Side-chain edits in an antibody Fv against a Bacillales single-stranded DNA-binding protein

The target is a single-stranded DNA-binding protein from Bacillales, or possibly one domain of it: MDCLKLAIQEVENLNPGEMFLVKDLFKGYEWNRLAIGDRRSLGALFLHEVKYGELSGVIEIGIKSSANQQQYKKR

The starting binder is an antibody Fv: VH: QVQLVQSGAEVKKPGASVKVSCKAFGYTSTYYSIHWVRQAPGQGLEWVGWIIFIVGLTKYAQKFQGRVTMTRDTSISTAYMELSRLRSDDTAVYYCARSVPDPLGRLSIVWGQGTMVTVSS VL: DIQMTQSPSSVSASVGDRVTIACRASQDIYEDVNWYQQRPGKAPQLLIYAASSLASGVPSRFSGSGSGTDFTLTINSLQPEDFATYYCQQYGLGTRTFGGGTKLEIK

Folding the sequences together gives this model.
Amino acid sequence: MDCLKLAIQEVENLNPGEMFLVKDLFKGYEWNRLAIGDRRSLGALFLHEVKYGELSGVIEIGIKSSANQQQYKKR
Amino acid sequence: QVQLVQSGAEVKKPGASVKVSCKAFGYTSTYYSIHWVRQAPGQGLEWVGWIIFIVGLTKYAQKFQGRVTMTRDTSISTAYMELSRLRSDDTAVYYCARSVPDPLGRLSIVWGQGTMVTVSS
Amino acid sequence: DIQMTQSPSSVSASVGDRVTIACRASQDIYEDVNWYQQRPGKAPQLLIYAASSLASGVPSRFSGSGSGTDFTLTINSLQPEDFATYYCQQYGLGTRTFGGGTKLEIK
């Protein structure tokens, strides 16, 4: 839950037009501290907030990254 | 289905604070926001803010920054809105609301019954 | 915060008429507009979300259109139960703003 809150807050620091993955919202060491299950849960919850929640300033990009991660764009 | 029940009407003096509660009943997922909307007598709708229930993250309308605090207690499925330094133009019905998708993925919104807050000397 | 300018403030129309209500945002909000109906003494009800998507249980005579800054709600074949006040609401940048409302009076 703390990682979801941090991710949502970090979106506010992005400029319009920037593309990103959820992991890009964290420093490398912060991301590496998350267990694999937490990373998966974060991905699903973040997508839910983009689709149905309060992240209306973020859009899904229909093509996943080469590592099969959902791509996003700050509007 | 989901039902939102708000605390009762309040009468306050200028300068006081009010805290309105909004309790969810029925099936509810943990992934929703509660919005607070007010309507002064004879006036239009005014958005006050939202809280993302699972994480407690808030956003407020600029007009209310510094005077409103939204919180929640996940153990009792209850959201709160506290408005401080009340003045007579804060007299309004205060609603809580949340989105609810139907099985076909279309949206509806569930509203609380409203809480009348009257600010008078 | 983003401003929403709604027009007209009131309109009189007859049953069977087509009525159009407009909202203009102070900046680009994409398709991030809801429309609500509020009958006297009642909480609002969602009609349209995402500018053009019909909310659950809403009759097909209601439709929404627009993107960017200019949005419309259209009621085709006005019915007596459509007497109400209508509000647009933007949500494009994480906050929300209601328009000033349009009171629809049936002649």
């Amino acid at each position: 839950m703390d990682c979801l809150k941090l991710a949502i807050q970090e979106v506010e620091n992005l400029n319009p037009g920037e593309m990103f993955l959820v992991k890009d919202l964290f420093k490398g060491y912060e991301w590496n501290r998350l267990a694999i299950g937490d990373r998966r849960s974060l991905g699903a919850l973040f997508l839910h907030e983009v689709k149905y929640g309060e992240l209306s300033g973020v859009i899904e990009i229909g093509i996943k990254s080469s590592a099969n991660q959902q791509q996003y764009k700050k509007r | 289905q989901v039902q939102l029940v708000q605390s009762g009407a309040e009468v306050k003096k200028p300068g006081a604070s009010v805290k309105v509660s909004c309790k969810a009943f029925g099936y509810t997922s943990t992934y929703y926001s509660i919005h607070w909307v007010r309507q002064a007598p004879g006036q239009g709708l005014e958005w006050v803010g939202w809280i993302i229930f699972i994480v407690g993250l808030t956003k407020y309308a600029q007009k209310f920054q510094g005077r409103v605090t939204m919180t929640r207690d996940t153990s009792i499925s209850t959201a709160y809105m506290e408005l401080s330094r009340l003045r007579s133009d804060d007299t309004a019905v205060y609603y809580c609301a949340r989105s609810v998708p139907d099985p076909l993925g279309r949206l509806s919104i569930v509203w609380g019954q409203g809480t009348m807050v009257t600010v008078s000397s | 915060d983003i401003q929403m300018t709604q027009s007209p403030s009131s309109v009189s129309a007859s049953v069977g008429d087509r009525v159009t209500i407009a909202c203009r945002a102070s900046q680009d909000i994409y398709e991030d507009v809801n429309w609500y109906q509020q009958r006297p003494g009642k909480a609002p009800q969602l009609l349209i979300y995402a500018a053009s998507s019909l909310a659950s249980g809403v009759p097909s005579r209601f439709s929404g259109s627009g993107s960017g800054t200019d949005f419309t709600l259209t009621i085709n074949s006005l019915q007596p139960e459509d007497f109400a006040t209508y509000y647009c609401q933007q949500y494009g940048l994480g906050t929300r703003t209601f328009g000033g409302g349009t009171k629809l009076e049936i002649k």

Residues are numbered sequentially along each chain. All structures and binding changes described here are computed predictions, and none has been measured.

The site combines helical target residues, including L4, K5, I8, Q9, E12, L45, H48 and E49, with the loop residues M1, E54 and R75. In the starting complex, heavy-chain CDR-H2 lays nonpolar side chains against the helices, and its K59 pairs with target E12. Target E54 takes hydrogen bonds from heavy-chain S33, H35 and W50 and forms a salt bridge with light-chain R96. The light chain also meets target S56 and R75. Each step edits the template, meaning the best design so far, and is compared with it.

The first step is light-chain G92E, which likely ties with the template on predicted binding. The glycine, in CDR-L3, hydrogen-bonds to target R75 through its backbone. Glutamate forms a salt bridge with that arginine instead, and light-chain Y91 gains packing against target S56. Exchanging one polar link for another may bring little net benefit, and the edit is set aside.

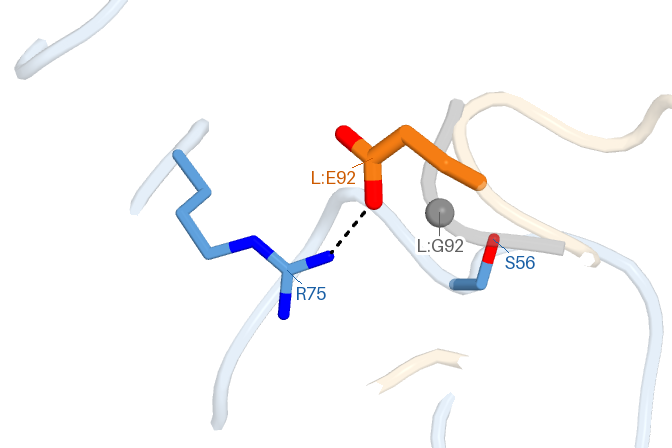
Light-chain G92E beside target S56 and R75, with the old residue in gray, the new side chain in orange and target residues in blue. The close-ups each come from a single predicted structure, whose polar contacts are dashed; the text counts only contacts that most of the models share.

With heavy-chain P101Y in place, binding is predicted to be stronger than for the template. Proline at this CDR-H3 position has no lasting contact with the target, whereas tyrosine rests against target Y52. Light-chain Y91, G92 and G94 lose their backbone hydrogen bonds to the target, but the new aromatic packing, perhaps helped by a less constrained loop, seems to outweigh that loss. P101Y joins the template.

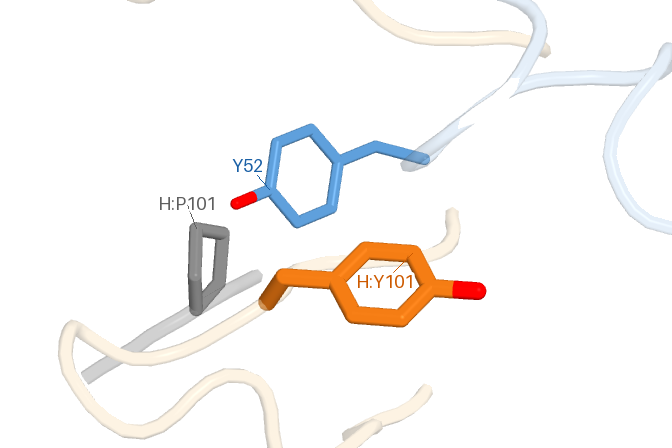
Heavy-chain P101Y with target Y52.

Heavy-chain Y31F is expected to leave affinity for the target intact. In the template this CDR-H1 tyrosine leans on target L45, while phenylalanine also reaches L4, H48 and E49. The hydroxyl appears dispensable here, and touching more residues does not by itself make a better design. The template keeps tyrosine.

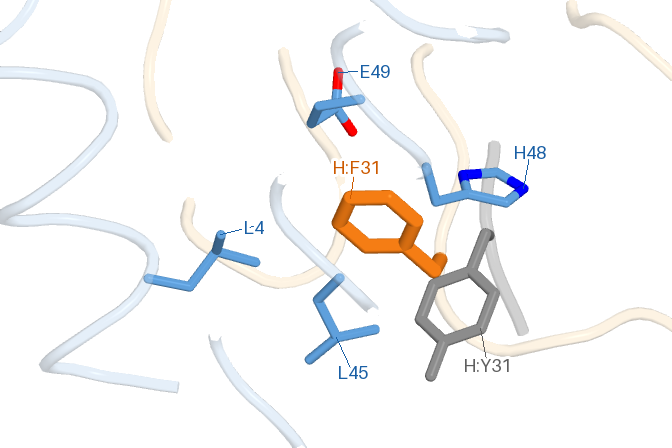
Heavy-chain Y31F among target L4, L45, H48 and E49.

Once heavy-chain S33R is in the sequence, predicted affinity is much lower. The CDR-H1 serine sits against target E54 and hydrogen-bonds to it. The arginine variant cannot be placed reliably on the target, so its contacts are unknown. Although its charge complements glutamate, arginine is probably too large for a space that several binder side chains already share. Serine stays.

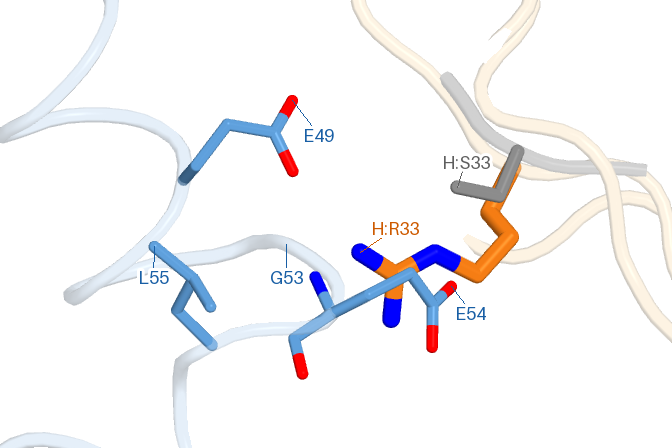
Heavy-chain S33R superimposed on the template's pose, with target E49, G53, E54 and L55.

The heavy-chain K59N variant is predicted to bind less strongly. Lysine reaches from CDR-H2 to form a salt bridge with target E12, whereas the shorter, neutral asparagine finds no consistent partner. Losing the charge pair is the likely cost, and the edit is dropped.

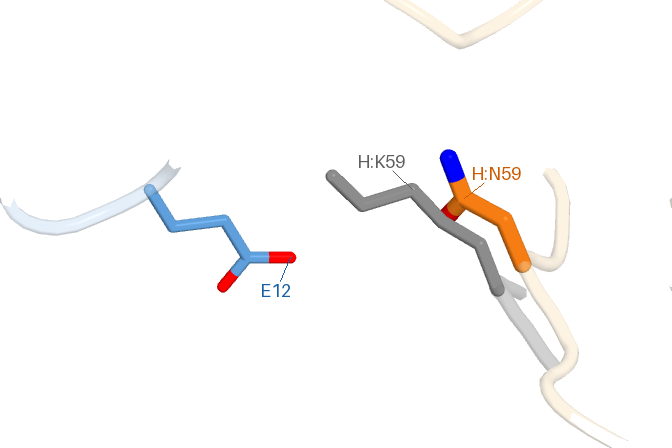
Heavy-chain K59N with target E12.

Heavy-chain L57I is expected to leave complex formation unaffected. Both leucine and isoleucine at this CDR-H2 position lie against target K5, I8 and Q9. This helix face seems to accept a nonpolar side chain of that size with either branching pattern. The template retains leucine.

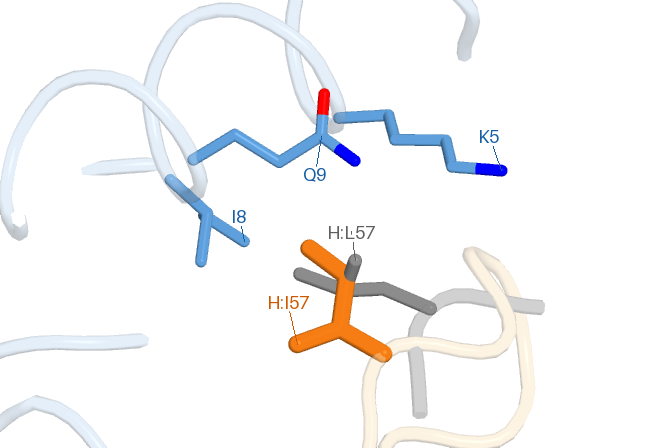
Heavy-chain L57I alongside target K5, I8 and Q9.

Against the template, light-chain G94M likely wins on predicted binding. The CDR-L3 glycine only grazes target E54 and V58, while methionine extends onto target E12 and L55. Light-chain E31 also gains a salt bridge with target R75, and light-chain D32 settles against target G57. A flexible nonpolar side chain plausibly fills space that glycine leaves empty, and the new CDR-L1 contacts may help too. G94M is carried forward.

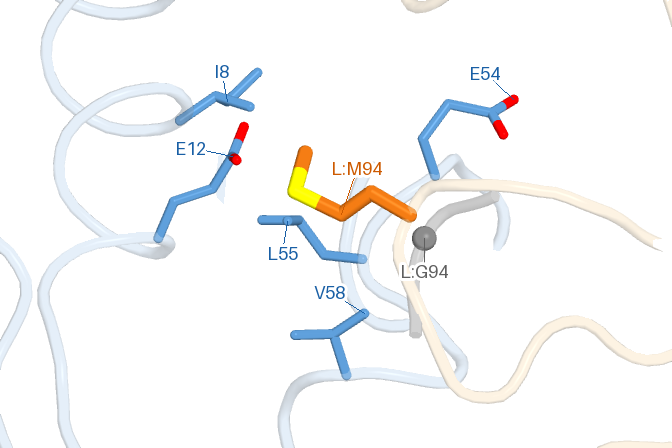
Light-chain G94M with target I8, E12, E54, L55 and V58.

With heavy-chain S33T/Y101R in place, modelled binding is far weaker than for the template. Threonine keeps the hydrogen bond and packing with target E54, and arginine still lies against target Y52, so the direct contacts do not explain the drop. Elsewhere, heavy-chain Y31 moves from target L45 to L4 and E49, and the light chain loses both the E31 salt bridge and the D32 contact with target G57. Threonine's extra methyl may crowd the site, or arginine may be a poor substitute for a ring, but this step cannot separate the two. Neither edit is kept.

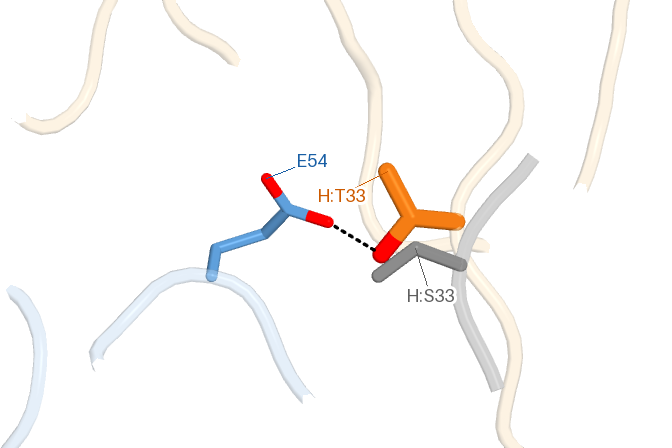
Heavy-chain S33T with target E54.

Heavy-chain Y31K is expected to leave affinity about where it is. Lysine preserves the tyrosine's contact with target L45 and adds H48, presumably using its hydrocarbon stem, while light-chain M94 picks up target V58. Together with Y31F, this suggests that the position needs neither a hydroxyl nor a ring. The template is unchanged.

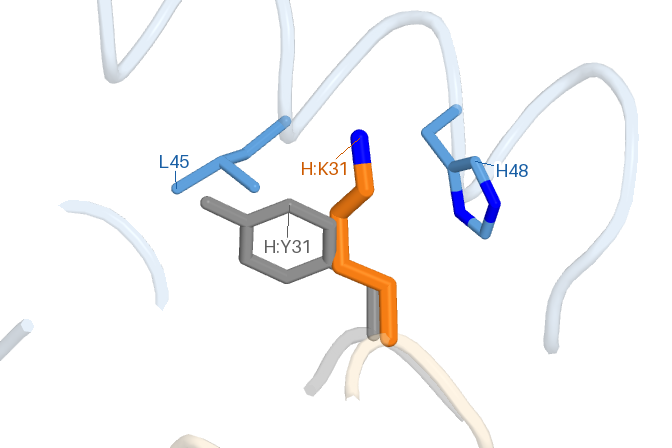
Heavy-chain Y31K beside target L45 and H48.

Once heavy-chain I54Y is in the sequence, computed affinity is higher. This CDR-H2 isoleucine touches target M1 in the starting complex but has no persistent contact in the current template. Tyrosine lies against target L4, L45 and E49 and hydrogen-bonds to E49, and heavy-chain Y31 regains target H48. A ring tipped with a hydroxyl seems well matched to a patch where leucines adjoin a carboxylate. I54Y enters the template.

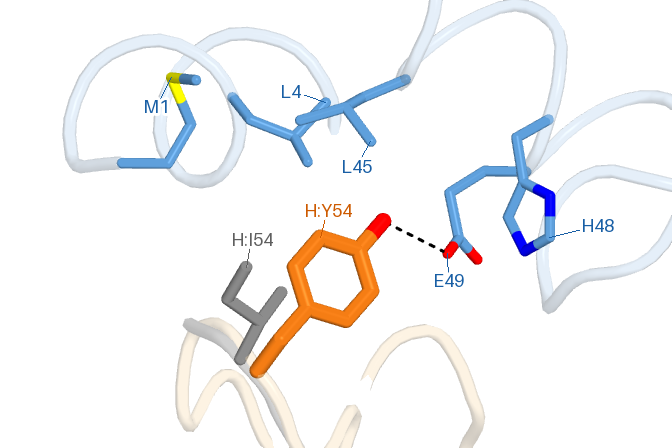
Heavy-chain I54Y among target M1, L4, L45, H48 and E49.

The variant with heavy-chain I52H/light-chain G92F is predicted to bind less strongly. In CDR-H2, histidine trades isoleucine's packing against target E54 for packing and a hydrogen bond with E49. In CDR-L3, phenylalanine rests on target R75, where glycine only brushes G57 and V58. Light-chain M94 gains target E54, while heavy-chain Y54 gains target M1 but leaves L4 and L45. That lost nonpolar packing may outweigh the additions, though neither edit can be blamed alone. Both are set aside.

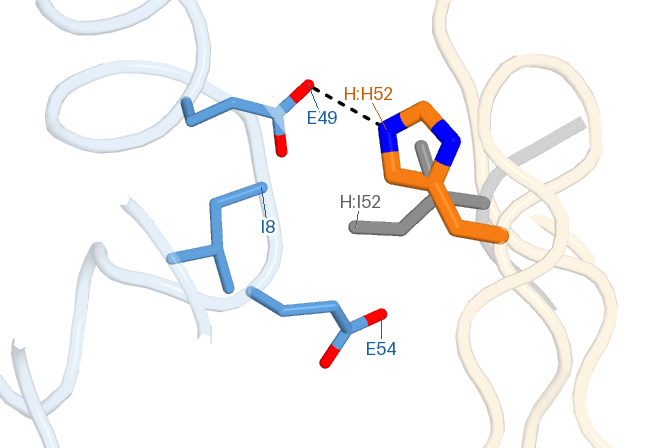
Heavy-chain I52H with target I8, E49 and E54.

Heavy-chain S33Y is predicted to strongly disfavor complex formation. It removes the serine that hydrogen-bonds to target E54, and no trustworthy arrangement of the complex emerges. Tyrosine and arginine differ in charge but are both bulky, which supports the inference that room is scarce here. Serine remains in the template.

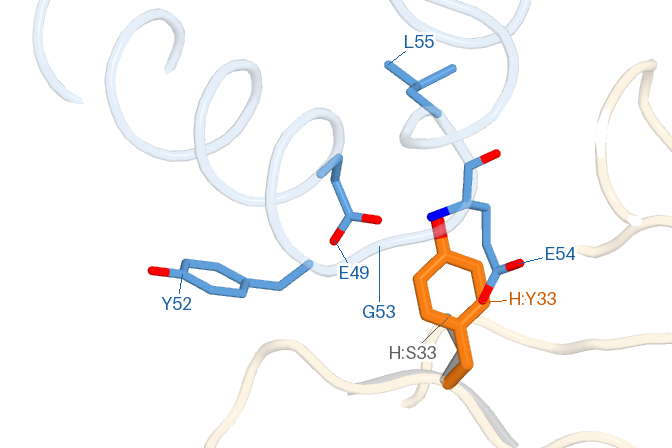
Heavy-chain S33Y superimposed on the template's pose, with target E49, Y52, G53, E54 and L55.

Against the template, light-chain D32E likely ties on modelled binding. Either acid at this CDR-L1 position touches target G57 and forms a salt bridge with R75. With the longer glutamate, neighboring light-chain E31 loses its own bridge to that arginine, which suggests that one acidic partner may be enough. The edit is not adopted.

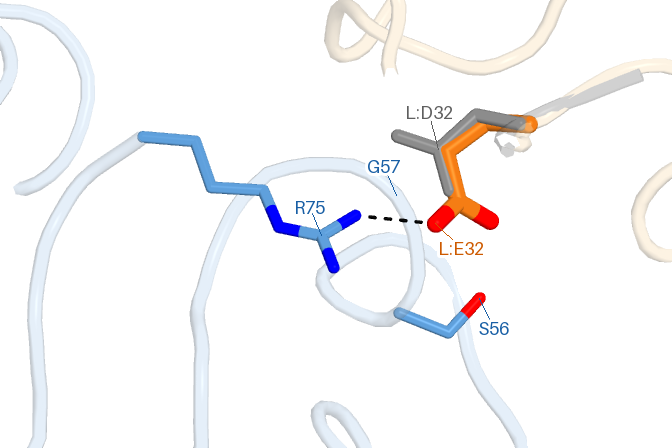
Light-chain D32E beside target S56, G57 and R75.

With heavy-chain K59A in place, binding is expected to be weaker than for the template. Alanine cannot pair with target E12 and makes no stable contact. Heavy-chain Y54 also loses its packing against target L4 and L45 and its hydrogen bond to E49. Since both K59N and K59A remove the salt bridge, its loss is the simplest shared explanation. Lysine stays.

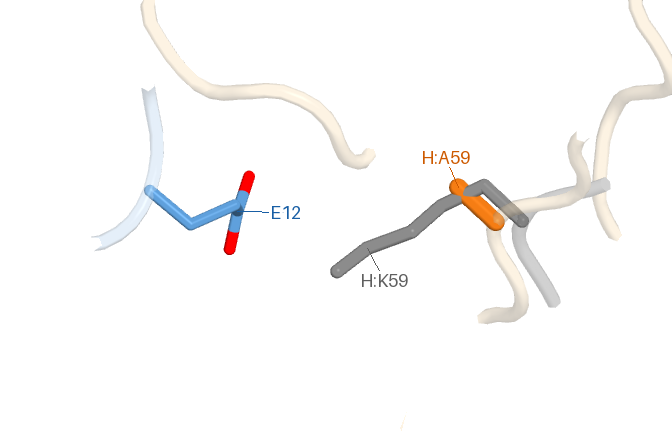
Heavy-chain K59A with target E12.

Heavy-chain V55I/light-chain L93T is expected to raise affinity for the target. In CDR-H2, valine touches only target M1, while isoleucine, one carbon larger, also covers L4 and K5. In CDR-L3, leucine and threonine alike hardly reach target V58. Heavy-chain H35 and I52 gain packing against target E54 and E49 respectively, and light-chain R96 adds a hydrogen bond to the E54 backbone. The visible change is greater at heavy-chain position 55, but neither edit is tested alone, so the credit belongs to the pair. Both join the template.

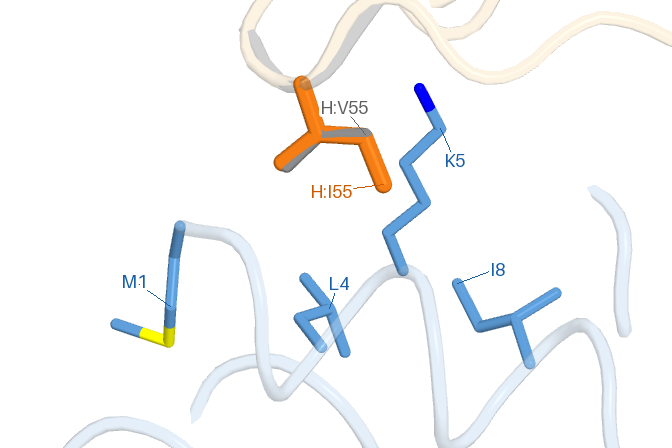
Heavy-chain V55I alongside target M1, L4, K5 and I8.

Once heavy-chain I55W is in the sequence, predicted affinity is far lower. Tryptophan keeps target M1 and L4 but exchanges K5 for L45. Heavy-chain Y31 loses a backbone hydrogen bond to target H48, and heavy-chain H35 and I52 lose the packing just gained. The large indole probably pushes neighboring parts of the interface out of position. The template keeps isoleucine.

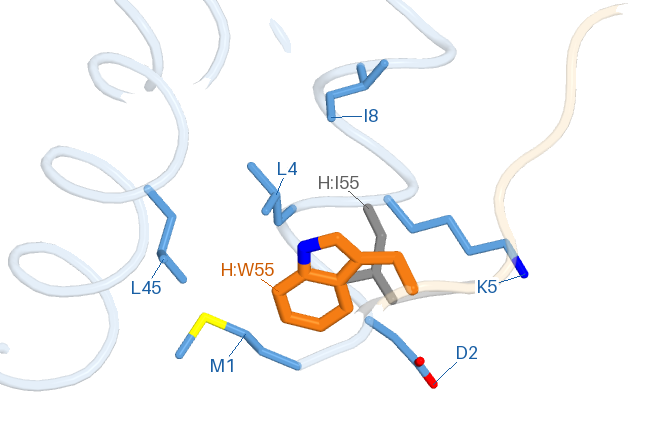
Heavy-chain I55W among target M1, D2, L4, K5, I8 and L45.

The best design overall carries heavy-chain I54Y/V55I/P101Y and light-chain L93T/G94M. It is predicted to bind far better than the start, and its interface is modelled with confidence.

Its sequence is: VH: QVQLVQSGAEVKKPGASVKVSCKAFGYTSTYYSIHWVRQAPGQGLEWVGWIIFYIGLTKYAQKFQGRVTMTRDTSISTAYMELSRLRSDDTAVYYCARSVYDPLGRLSIVWGQGTMVTVSS VL: DIQMTQSPSSVSASVGDRVTIACRASQDIYEDVNWYQQRPGKAPQLLIYAASSLASGVPSRFSGSGSGTDFTLTINSLQPEDFATYYCQQYGTMTRTFGGGTKLEIK

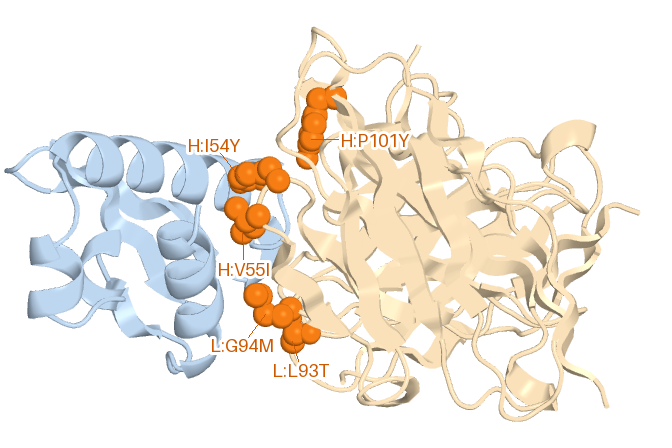
The whole final complex, with the target in pale blue, the binder in pale orange and the side chains that differ from the start as orange spheres.

For this target, the predictions favor a binder that closely surrounds E54. Heavy-chain S33 and H35 supply hydrogen bonds, heavy-chain W50 and I52 supply packing, and light-chain R96 supplies the opposite charge. They also favor a lysine at heavy-chain position 59 to pair with target E12. Target R75 meets acidic side chains in CDR-L1, where either aspartate or glutamate serves at light-chain position 32.

Around these polar anchors, the favored designs add fitted packing. On the heavy chain, that means tyrosine at 101 against target Y52, tyrosine at 54 across target L4, L45 and E49, and medium-sized aliphatic side chains at 55 and 57 along the target's N-terminal helix. On the light chain, it means methionine at 94 against target E12, L55 and V58. Heavy-chain position 31 is permissive, accepting tyrosine, phenylalanine or lysine.

The predictions argue against bulky residues at heavy-chain position 33, tryptophan at heavy-chain 55 and short neutral residues at heavy-chain 59. They also disfavor heavy-chain S33T/Y101R and heavy-chain I52H/light-chain G92F as pairs, although the share of each single edit remains unknown.